Antibody recognition of a ribonuclease P protein

The target was the protein component of ribonuclease P, the enzyme that trims the 5′ end of precursor tRNA, from Alicyclobacillaceae. The site examined combined a stretch of helix, neighbouring strands and loops, including those near both ends of the chain.

Target sequence: MQSQHRLKDSRDFRRVFRKGKSFASGRLVLYYCDNRVARVRVGFSISRKVGKAVVRNRLKRLLRAIFQRWLDELGDQPLDIVVVCRANAADADFHDLEREVERLLKKAKLLPQEAGDERP

Starting antibody Fv: VH: QVQLVQSGAEVKKPGASVKVSCKASGYDILFGSVNWMRQAPGQGLEWMGWIYPPLGKITYADKFQGRVTFTLDTSISTAYMELSRLRSDDTAVYYCARLEVIIRKKDNLNIWGQGTLVTVSS VL: DVVMTQSPLSLPVTLGQPASISCRSSQSLQLSEDDSLLHWYLQKPGQSPQLLIYEASNRASGVPDRFSGSGSGTDFTLKISRVEAEDVGVYYCMQRLTIMSTFGQGTKLEIK

Predicted starting complex, target first:
């Protein structure tokens, strides 16, 4: 995942948590907020209560791979996204996380709609 | 096919208002930005502002603040731009557009409407 | 506001000859070392603007390879290696570093 798409600054994480909208899934919480950069940026928050460093690094690697696909859909929209792993994410595989990320992005109305999809 | 279709040309008197529609076809207007630009006769493009439906965010360019309003009717996938207290120098072609350039997979989503001529004359 | 300045404003060109258009911004358009948020549009007579080049140097889908873009920071160039009759129109650079977009004045390309 390229550097311009990474949310890095702790102040930006705090802003997204304070001002952003959120939706939860079984394993994840998606926070999202506007930014001023006209570029999608994604950050991951995985606390130590989710697991040891090996588990946390694996989850981060999986989520980065999943979001690499979605960057093509989200593009240069002025959007900061933070994904929080809940404790039960520790045993998730790629497909579990992929389904939940897609569901959360659709619920947040951040993905393009297919004809016939329900909306407001 | 993805496109933006605008309402037809309008003739207005100074002091009136105009409301231009911009209907998204082949995608839902809720997903992505709607930018409004104008182009006076023989002149360049001027950005008026945008509406970003995913977050409900609206930004007006300073020049138009207080005279322009952007709205959405998501049930018919249509954006509107209303410009009030019209002057003769508001005569222009008005465009709606999606200016995002990186989004792929379905279609090229950098799309402009055909333009709407608004003529303000006494 | 980011001010975008194009030169020339009028560009008469002989068919088959190269053309070059300059665009300068009042501030850097770099998001990163590799990313310049500068785009080029062509507005053909009687048509809406259409995207030619995005992020300084990337050709949009369907744009012929005779069009190329270059530059970074505050100075950008659009080049046409051999002008064809269909290239007539007004060329605009546009910045999108922030949510507030601004356009250059336009360069009218004509066949002389």
């Amino acid at each position: 995942m390229q550097s311009q798409h990474r949310l890095k600054d702790s102040r930006d994480f705090r802003r997204v948590f304070r001002k952003g909208k959120s939706f939860a899934s079984g394993r994840l919480v998606l926070y999202y907020c506007d930014n001023r950069v006209a570029r999608v940026r994604v950050g991951f928050s995985i606390s130590r209560k989710v697991g040891k460093a090996v588990v946390r690094n694996r989850l981060k690697r999986l989520l980065r791979a999943i979001f690499q696909r979605w960057l093509d859909e989200l593009g240069d929209q002025p959007l900061d996204i933070v994904v929080v792993c809940r404790a039960n994410a520790a045993d998730a595989d790629f497909h579990d996380l992929e389904r939940e990320v897609e569901r959360l992005l659709k619920k947040a109305k951040l993905l393009p709609q297919e004809a016939g999809d329900e909306r407001p | 096919q993805v496109q933006l279709v605008q309402s037809g040309a309008e003739v207005k008197k100074p002091g009136a208002s105009v409301k231009v529609s911009c209907k998204a076809s082949g995608y839902d207007i809720l997903f992505g930005s709607v930018n409004w630009m104008r182009q006076a006769p023989g002149q360049g493009l001027e950005w008026m502002g945008w509406i970003y439906p995913p977050l409900g965010k609206i930004t007006y360019a300073d020049k138009f603040q207080g005279r322009v309003t952007f709205t959405l009717d998501t049930s018919i996938s249509t954006a509107y731009m209303e410009l009030s207290r019209l002057r003769s120098d508001d005569t222009a072609v008005y465009y709606c557009a999606r200016l995002e350039v990186i989004i792929r997979k379905k279609d090229n989503l950098n799309i402009w409407g055909q333009g709407t001529l608004v003529t303000v004359s006494s | 506001d980011v001010v975008m300045t194009q030169s020339p404003l009028s560009l008469p060109v002989t068919l088959g000859q190269p053309a070059s258009i300059s665009c300068r911004s009042s501030q850097s358009l770099q998001l990163s070392e590799d990313d310049s948020l500068l785009h080029w549009y062509l507005q053909k007579p009687g048509q809406s603007p259409q995207l030619l080049i995005y992020e300084a140097s990337n050709r949009a889908s369907g744009v012929p390879d005779r069009f190329s873009g270059s530059g970074s920071g505050t100075d950008f160039t659009l080049k046409i290696s051999r002008v064809e009759a269909e290239d007539v129109g007004v060329y605009y650079c546009m910045q999108r570093l922030t949510i507030m977009s601004t356009f250059g004045q336009g360069t009218k390309l004509e066949i002389k």

Nothing was measured in a laboratory: all structures and outcomes were computed. Numbering runs sequentially along each chain. Binder residues are marked VH or VL, and unmarked residues belong to the target. Each trial altered the best design so far, called the parent sequence.

The first trial made VH L55R in CDR-H2. The leucine's contacts were unknown, since the starting design could not be placed reliably on the target. In the model, the mutation rendered the binder less sticky. The placement stayed uncertain, so no contact explained the loss, and leucine was retained.

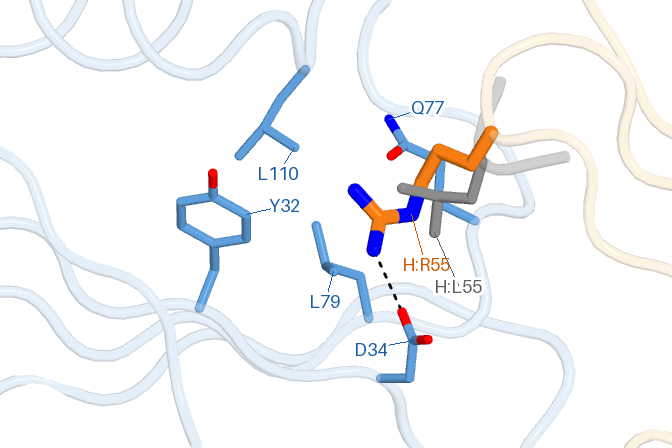
VH L55R is shown near Tyr32, Asp34 and Leu79, with the old binder laid onto the new pose, the old side chain gray, the new one orange and target residues blue. Dashes in these pictures mark polar contacts in a single prediction; some don't hold up in repeat predictions, and the text doesn't count them.

VH E100N replaced a CDR-H3 glutamate whose contacts were likewise unknown. The variant was predicted to bind more tightly and became the parent sequence. The asparagine lay against Asp76, suggesting that removing the negative charge had relieved a repulsion.

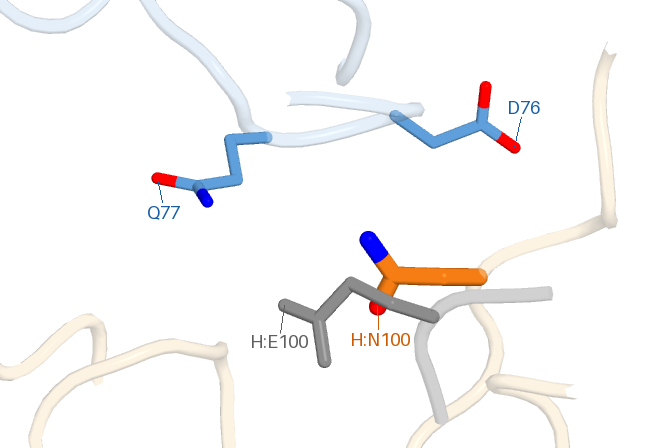
VH E100N is shown with Asp76 and Gln77.

VH L30Y changed a CDR-H1 leucine that only grazed Lys109. The resulting binder was a far stronger predicted hit and was carried forward. The tyrosine also just grazed Lys109, but VH Trp50 now met Ala38, VH Arg104 hydrogen-bonded to Gln2, and VL Asp35 to the Gln4 backbone. The benefit may therefore have come indirectly, through the seating of the whole Fv.

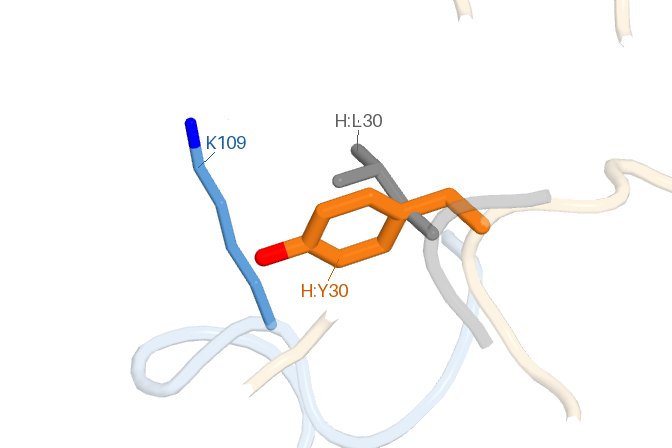
VH L30Y is shown with Lys109.

The next trial concerned VH L55T, where the leucine now rested on Tyr32, Cys33, Asp34 and Leu79. The mutation badly hurt predicted binding and was dropped. The binder no longer had a reliable placement, possibly because a short, polar side chain covered this largely nonpolar strand surface poorly.

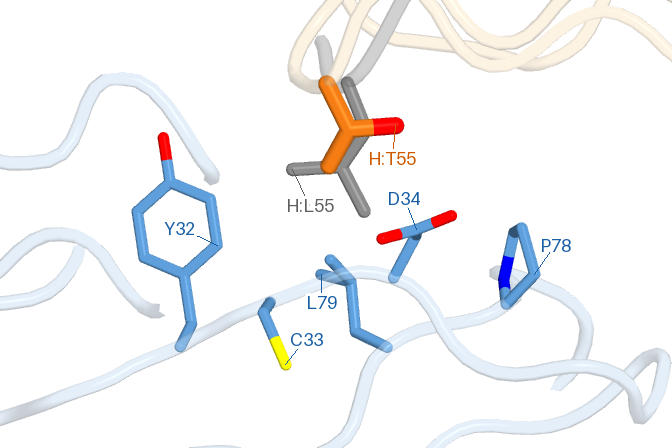
VH L55T is shown with Tyr32, Cys33, Asp34, Pro78 and Leu79.

VH K105R exchanged a CDR-H3 lysine that brushed Asp72. Computed binding showed essentially no change, and the parent sequence stood. The arginine found no lasting partner. The VH Arg104 backbone gained a hydrogen bond to Asp72, but that residue's bond to Gln2 disappeared, as did VH Ile102 packing against Gly75 and the VH Lys106 salt bridge to Glu73.

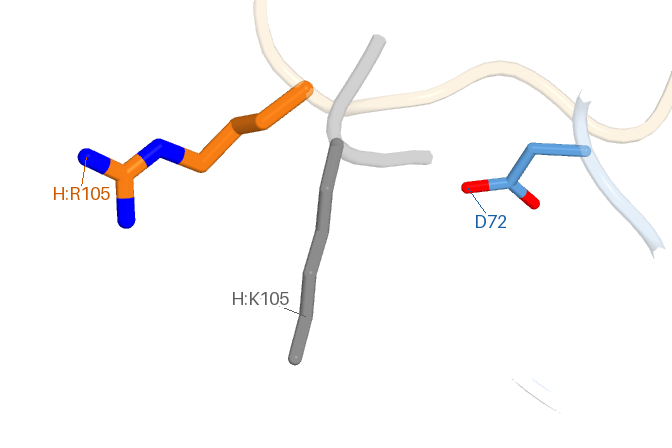
VH K105R is shown with Asp72.

In VH I102R + VH K105R + VL M100Y, the original CDR-H3 isoleucine had touched His5, Asp72 and Gly75, the lysine had brushed Asp72, and the CDR-L3 methionine had made no consistent contact. Together the mutations made the modelled binder stickier, and all were kept. VH Arg102 hydrogen-bonded to Gln2, VH Arg105 formed salt bridges with Glu73 and Glu118, and VL Tyr100 had no regular partner. VH Ser33 took over hydrogen bonding to Gln77 from VH Tyr52, and VH Trp50 reached Asp76, while VH Arg104 released Gln2 and VH Lys106 lost its bridge to Glu73. Arginine plausibly suited this polar, acidic region, but no single mutation could be credited.

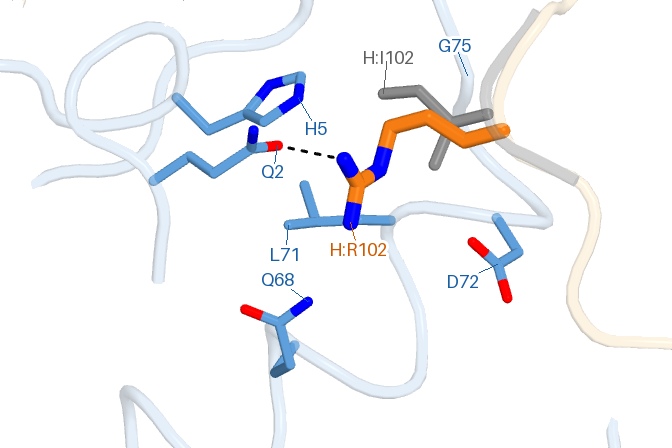
VH I102R is shown with Gln2, His5, Gln68, Leu71, Asp72 and Gly75.

VH W50I replaced a CDR-H2 tryptophan spanning Ala38, Asp76, Gln77 and Pro78. The variant was expected to bind less tightly and was set aside. Isoleucine held none of those contacts, probably because it lacked the reach of the broad indole ring. VH Arg104 also lost a hydrogen bond to the Gln68 backbone.

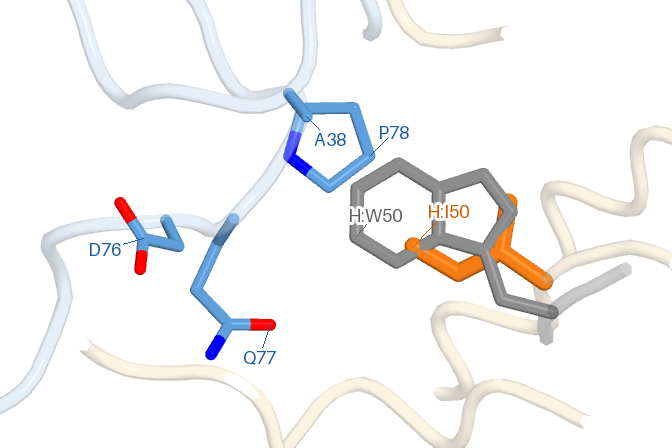
VH W50I is shown with Ala38, Asp76, Gln77 and Pro78.

Next came VH L55V + VH L109N + VL R96V. VH Leu55 had rested on Tyr32, Asp34 and Leu79, VH Leu109 in CDR-H3 had skimmed Asp72, and VL Arg96 in CDR-L3 had touched Ala38 and formed a salt bridge with Asp76. This binder was a comparable predicted hit, so the parent sequence remained. VH Val55 covered Tyr32, Cys33 and Asp34, VH Asn109 had no stable contact, and VL Val96 scarcely reached Ala38. Hydrogen bonds from VH Arg104 to Gln68 and VL Glu55 to Gln2 were lost. The salt bridge seemed dispensable in this combination. Because valine resembles threonine in shape, the result also hinted that nonpolar character mattered at VH position 55.

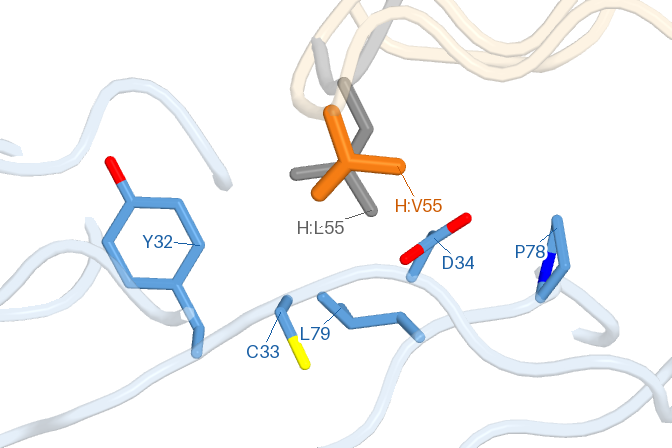
VH L55V is shown with Tyr32, Cys33, Asp34, Pro78 and Leu79.

VH N100Y enlarged an asparagine in light contact with Asp72, Gly75, Asp76 and Gln77. It hurt predicted binding and was not kept. Tyrosine pressed against Gly75, while VH Ser33 lost its hydrogen bonds to Gln77 and VH Trp50 left Asp76. Taken with the glutamate result, this suggested a position suited to a compact, uncharged residue.

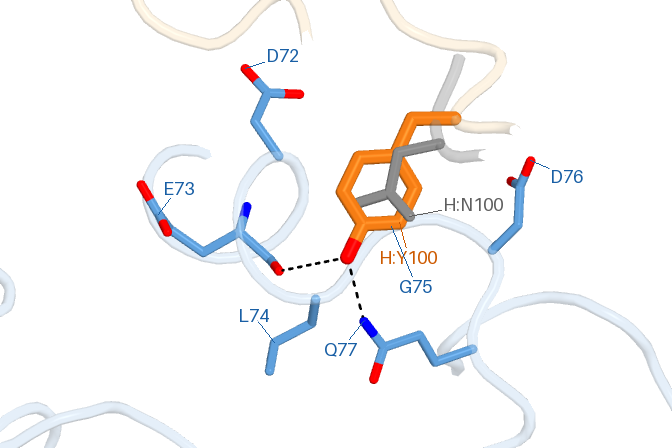
VH N100Y is shown with the stretch from Asp72 to Gln77.

VL R96E reversed the charge of the arginine that touched Ala38 and paired with Asp76. Computed binding regressed sharply, and arginine stayed. The glutamate still met Ala38 and made a backbone hydrogen bond with Arg39, but its charge sat close to Asp76. Although the VH Val101 backbone gained a bond to Asp76, the links from VH Ser33 to Gln77, VH Trp50 to Asp76 and VH Arg104 to Gln68 were partly or wholly lost. Since valine had been tolerated in combination, repulsion was a likelier cause than the missing salt bridge.

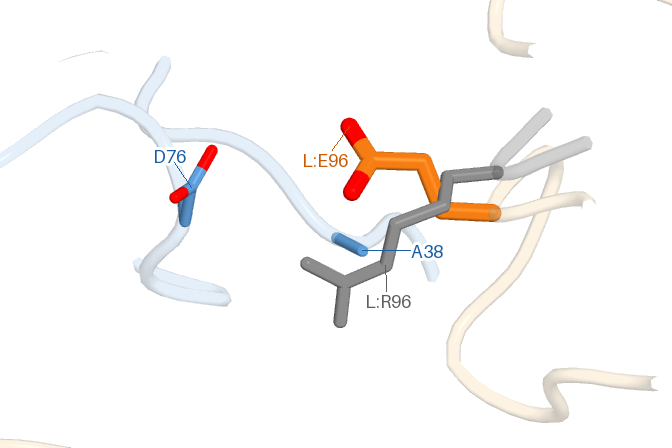
VL R96E is shown with Ala38 and Asp76.

VL L37A shortened a CDR-L1 leucine lying against Arg39. In the model it rendered the binder stickier, and it entered the parent sequence. Alanine only grazed Arg39, but VH Tyr30 settled against Lys109, VH Leu55 against Cys33, and the VH Val101 backbone hydrogen-bonded to Asp76. VH Trp50 left Asp76, and VH Arg104 and VL Asp35 lost their bonds to the Gln68 and Gln4 backbones, respectively. Removing bulk may have let the VH loops seat more favourably.

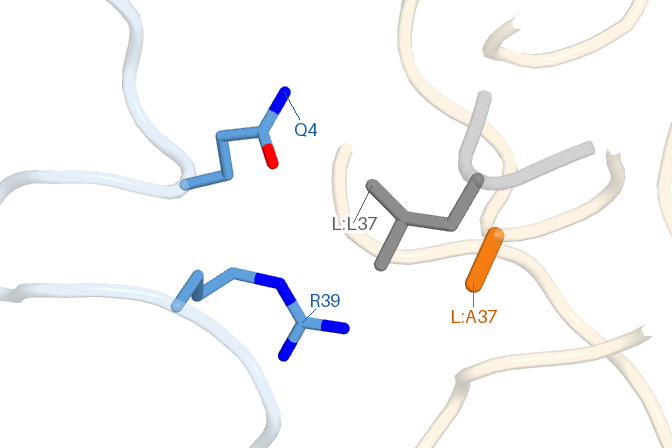
VL L37A is shown with Gln4 and Arg39.

VH F31Y added a hydroxyl to a CDR-H1 ring resting on Lys109, Leu110, Leu111 and Pro112. The variant was predicted to bind about as well as the parent sequence and was not adopted. Tyrosine kept the same contacts, implying that the shared ring did the work.

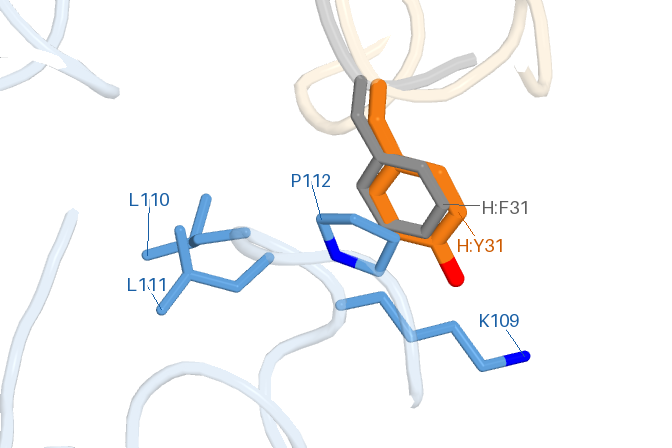
VH F31Y is shown with Lys109, Leu110, Leu111 and Pro112.

VH R104V removed a CDR-H3 arginine that leaned on Asp72 and formed a salt bridge with Glu73. The binder was a comparable predicted hit, and arginine was retained. Valine still touched Asp72, so the salt bridge apparently added little, as is common for ion pairs exposed to water.

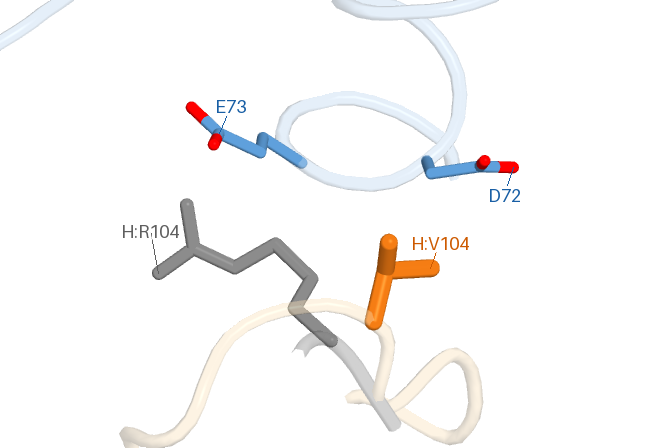
VH R104V is shown with Asp72 and Glu73.

VL D35H altered a CDR-L1 aspartate lying against Gln4. It did not appreciably change predicted binding and was left out. Histidine touched Gln2 and Gln4 and hydrogen-bonded to Gln2, a gain perhaps offset by the cost of displacing water.

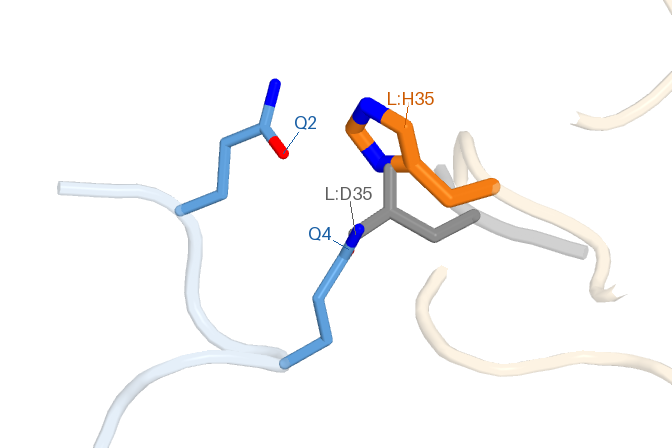
VL D35H is shown with Gln2 and Gln4.

In VH S33N + VL L31T + VL D35E, the original CDR-H1 serine had hydrogen-bonded to Gln77, while in CDR-L1 the leucine had touched Gln4 and Arg39, and the aspartate Gln4. Computed binding was essentially unchanged, and the parent sequence stood. VH Asn33 kept the Gln77 bond, VL Thr31 bonded to Gln4 while touching Arg39, and VL Glu35 bonded to Gln2 and the Gln4 backbone. Extra hydrogen bonds near the target's N terminus again brought no evident benefit.

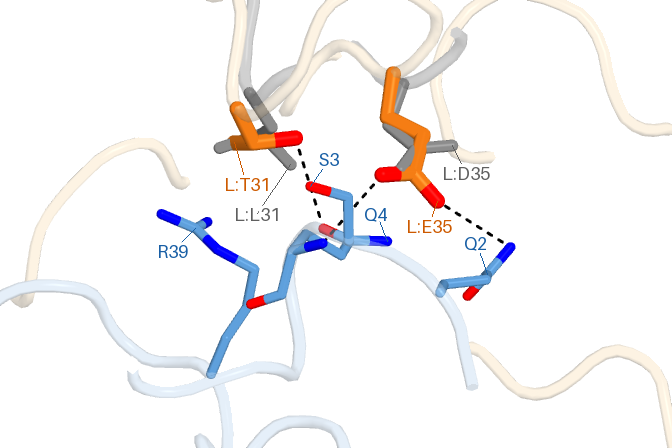
VL D35E + VL L31T is shown with Gln2, Ser3, Gln4 and Arg39.

The best design overall carried VH L30Y + E100N + I102R + K105R and VL L37A + M100Y. It had a confidently modelled interface and was predicted to bind far better than the start.

Final sequence: VH: QVQLVQSGAEVKKPGASVKVSCKASGYDIYFGSVNWMRQAPGQGLEWMGWIYPPLGKITYADKFQGRVTFTLDTSISTAYMELSRLRSDDTAVYYCARLNVRIRRKDNLNIWGQGTLVTVSS VL: DVVMTQSPLSLPVTLGQPASISCRSSQSLQLSEDDSALHWYLQKPGQSPQLLIYEASNRASGVPDRFSGSGSGTDFTLKISRVEAEDVGVYYCMQRLTIYSTFGQGTKLEIK

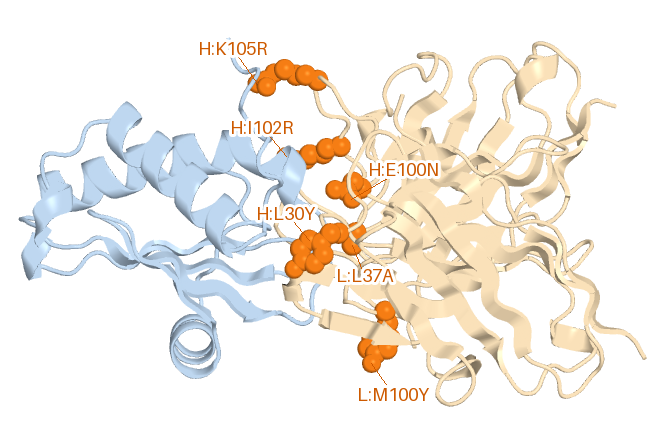
The whole final complex is shown with the target pale blue, the binder pale orange and side chains that differ from the start as orange spheres.

The predictions favoured a binder anchored by nonpolar VH side chains: an aliphatic residue at position 55 against Tyr32 and Leu79, tryptophan at 50 over Ala38 and Pro78, and tyrosine at 30 with an aromatic ring at 31 along the loop from Lys109 to Pro112. They also favoured a compact, neutral residue at VH 100, a hydrogen-bonding partner for Gln77 at VH 33 and a small side chain at VL 37. Arginines at VH 102 and 105 were favoured as part of a group with VL Tyr100, whereas VH 104 and VL 35 tolerated substitution. The features to avoid were negative charge near Asp76, at either VL 96 or VH 100, polar or charged residues at VH 55, bulk at VH 100 and loss of the large ring at VH 50.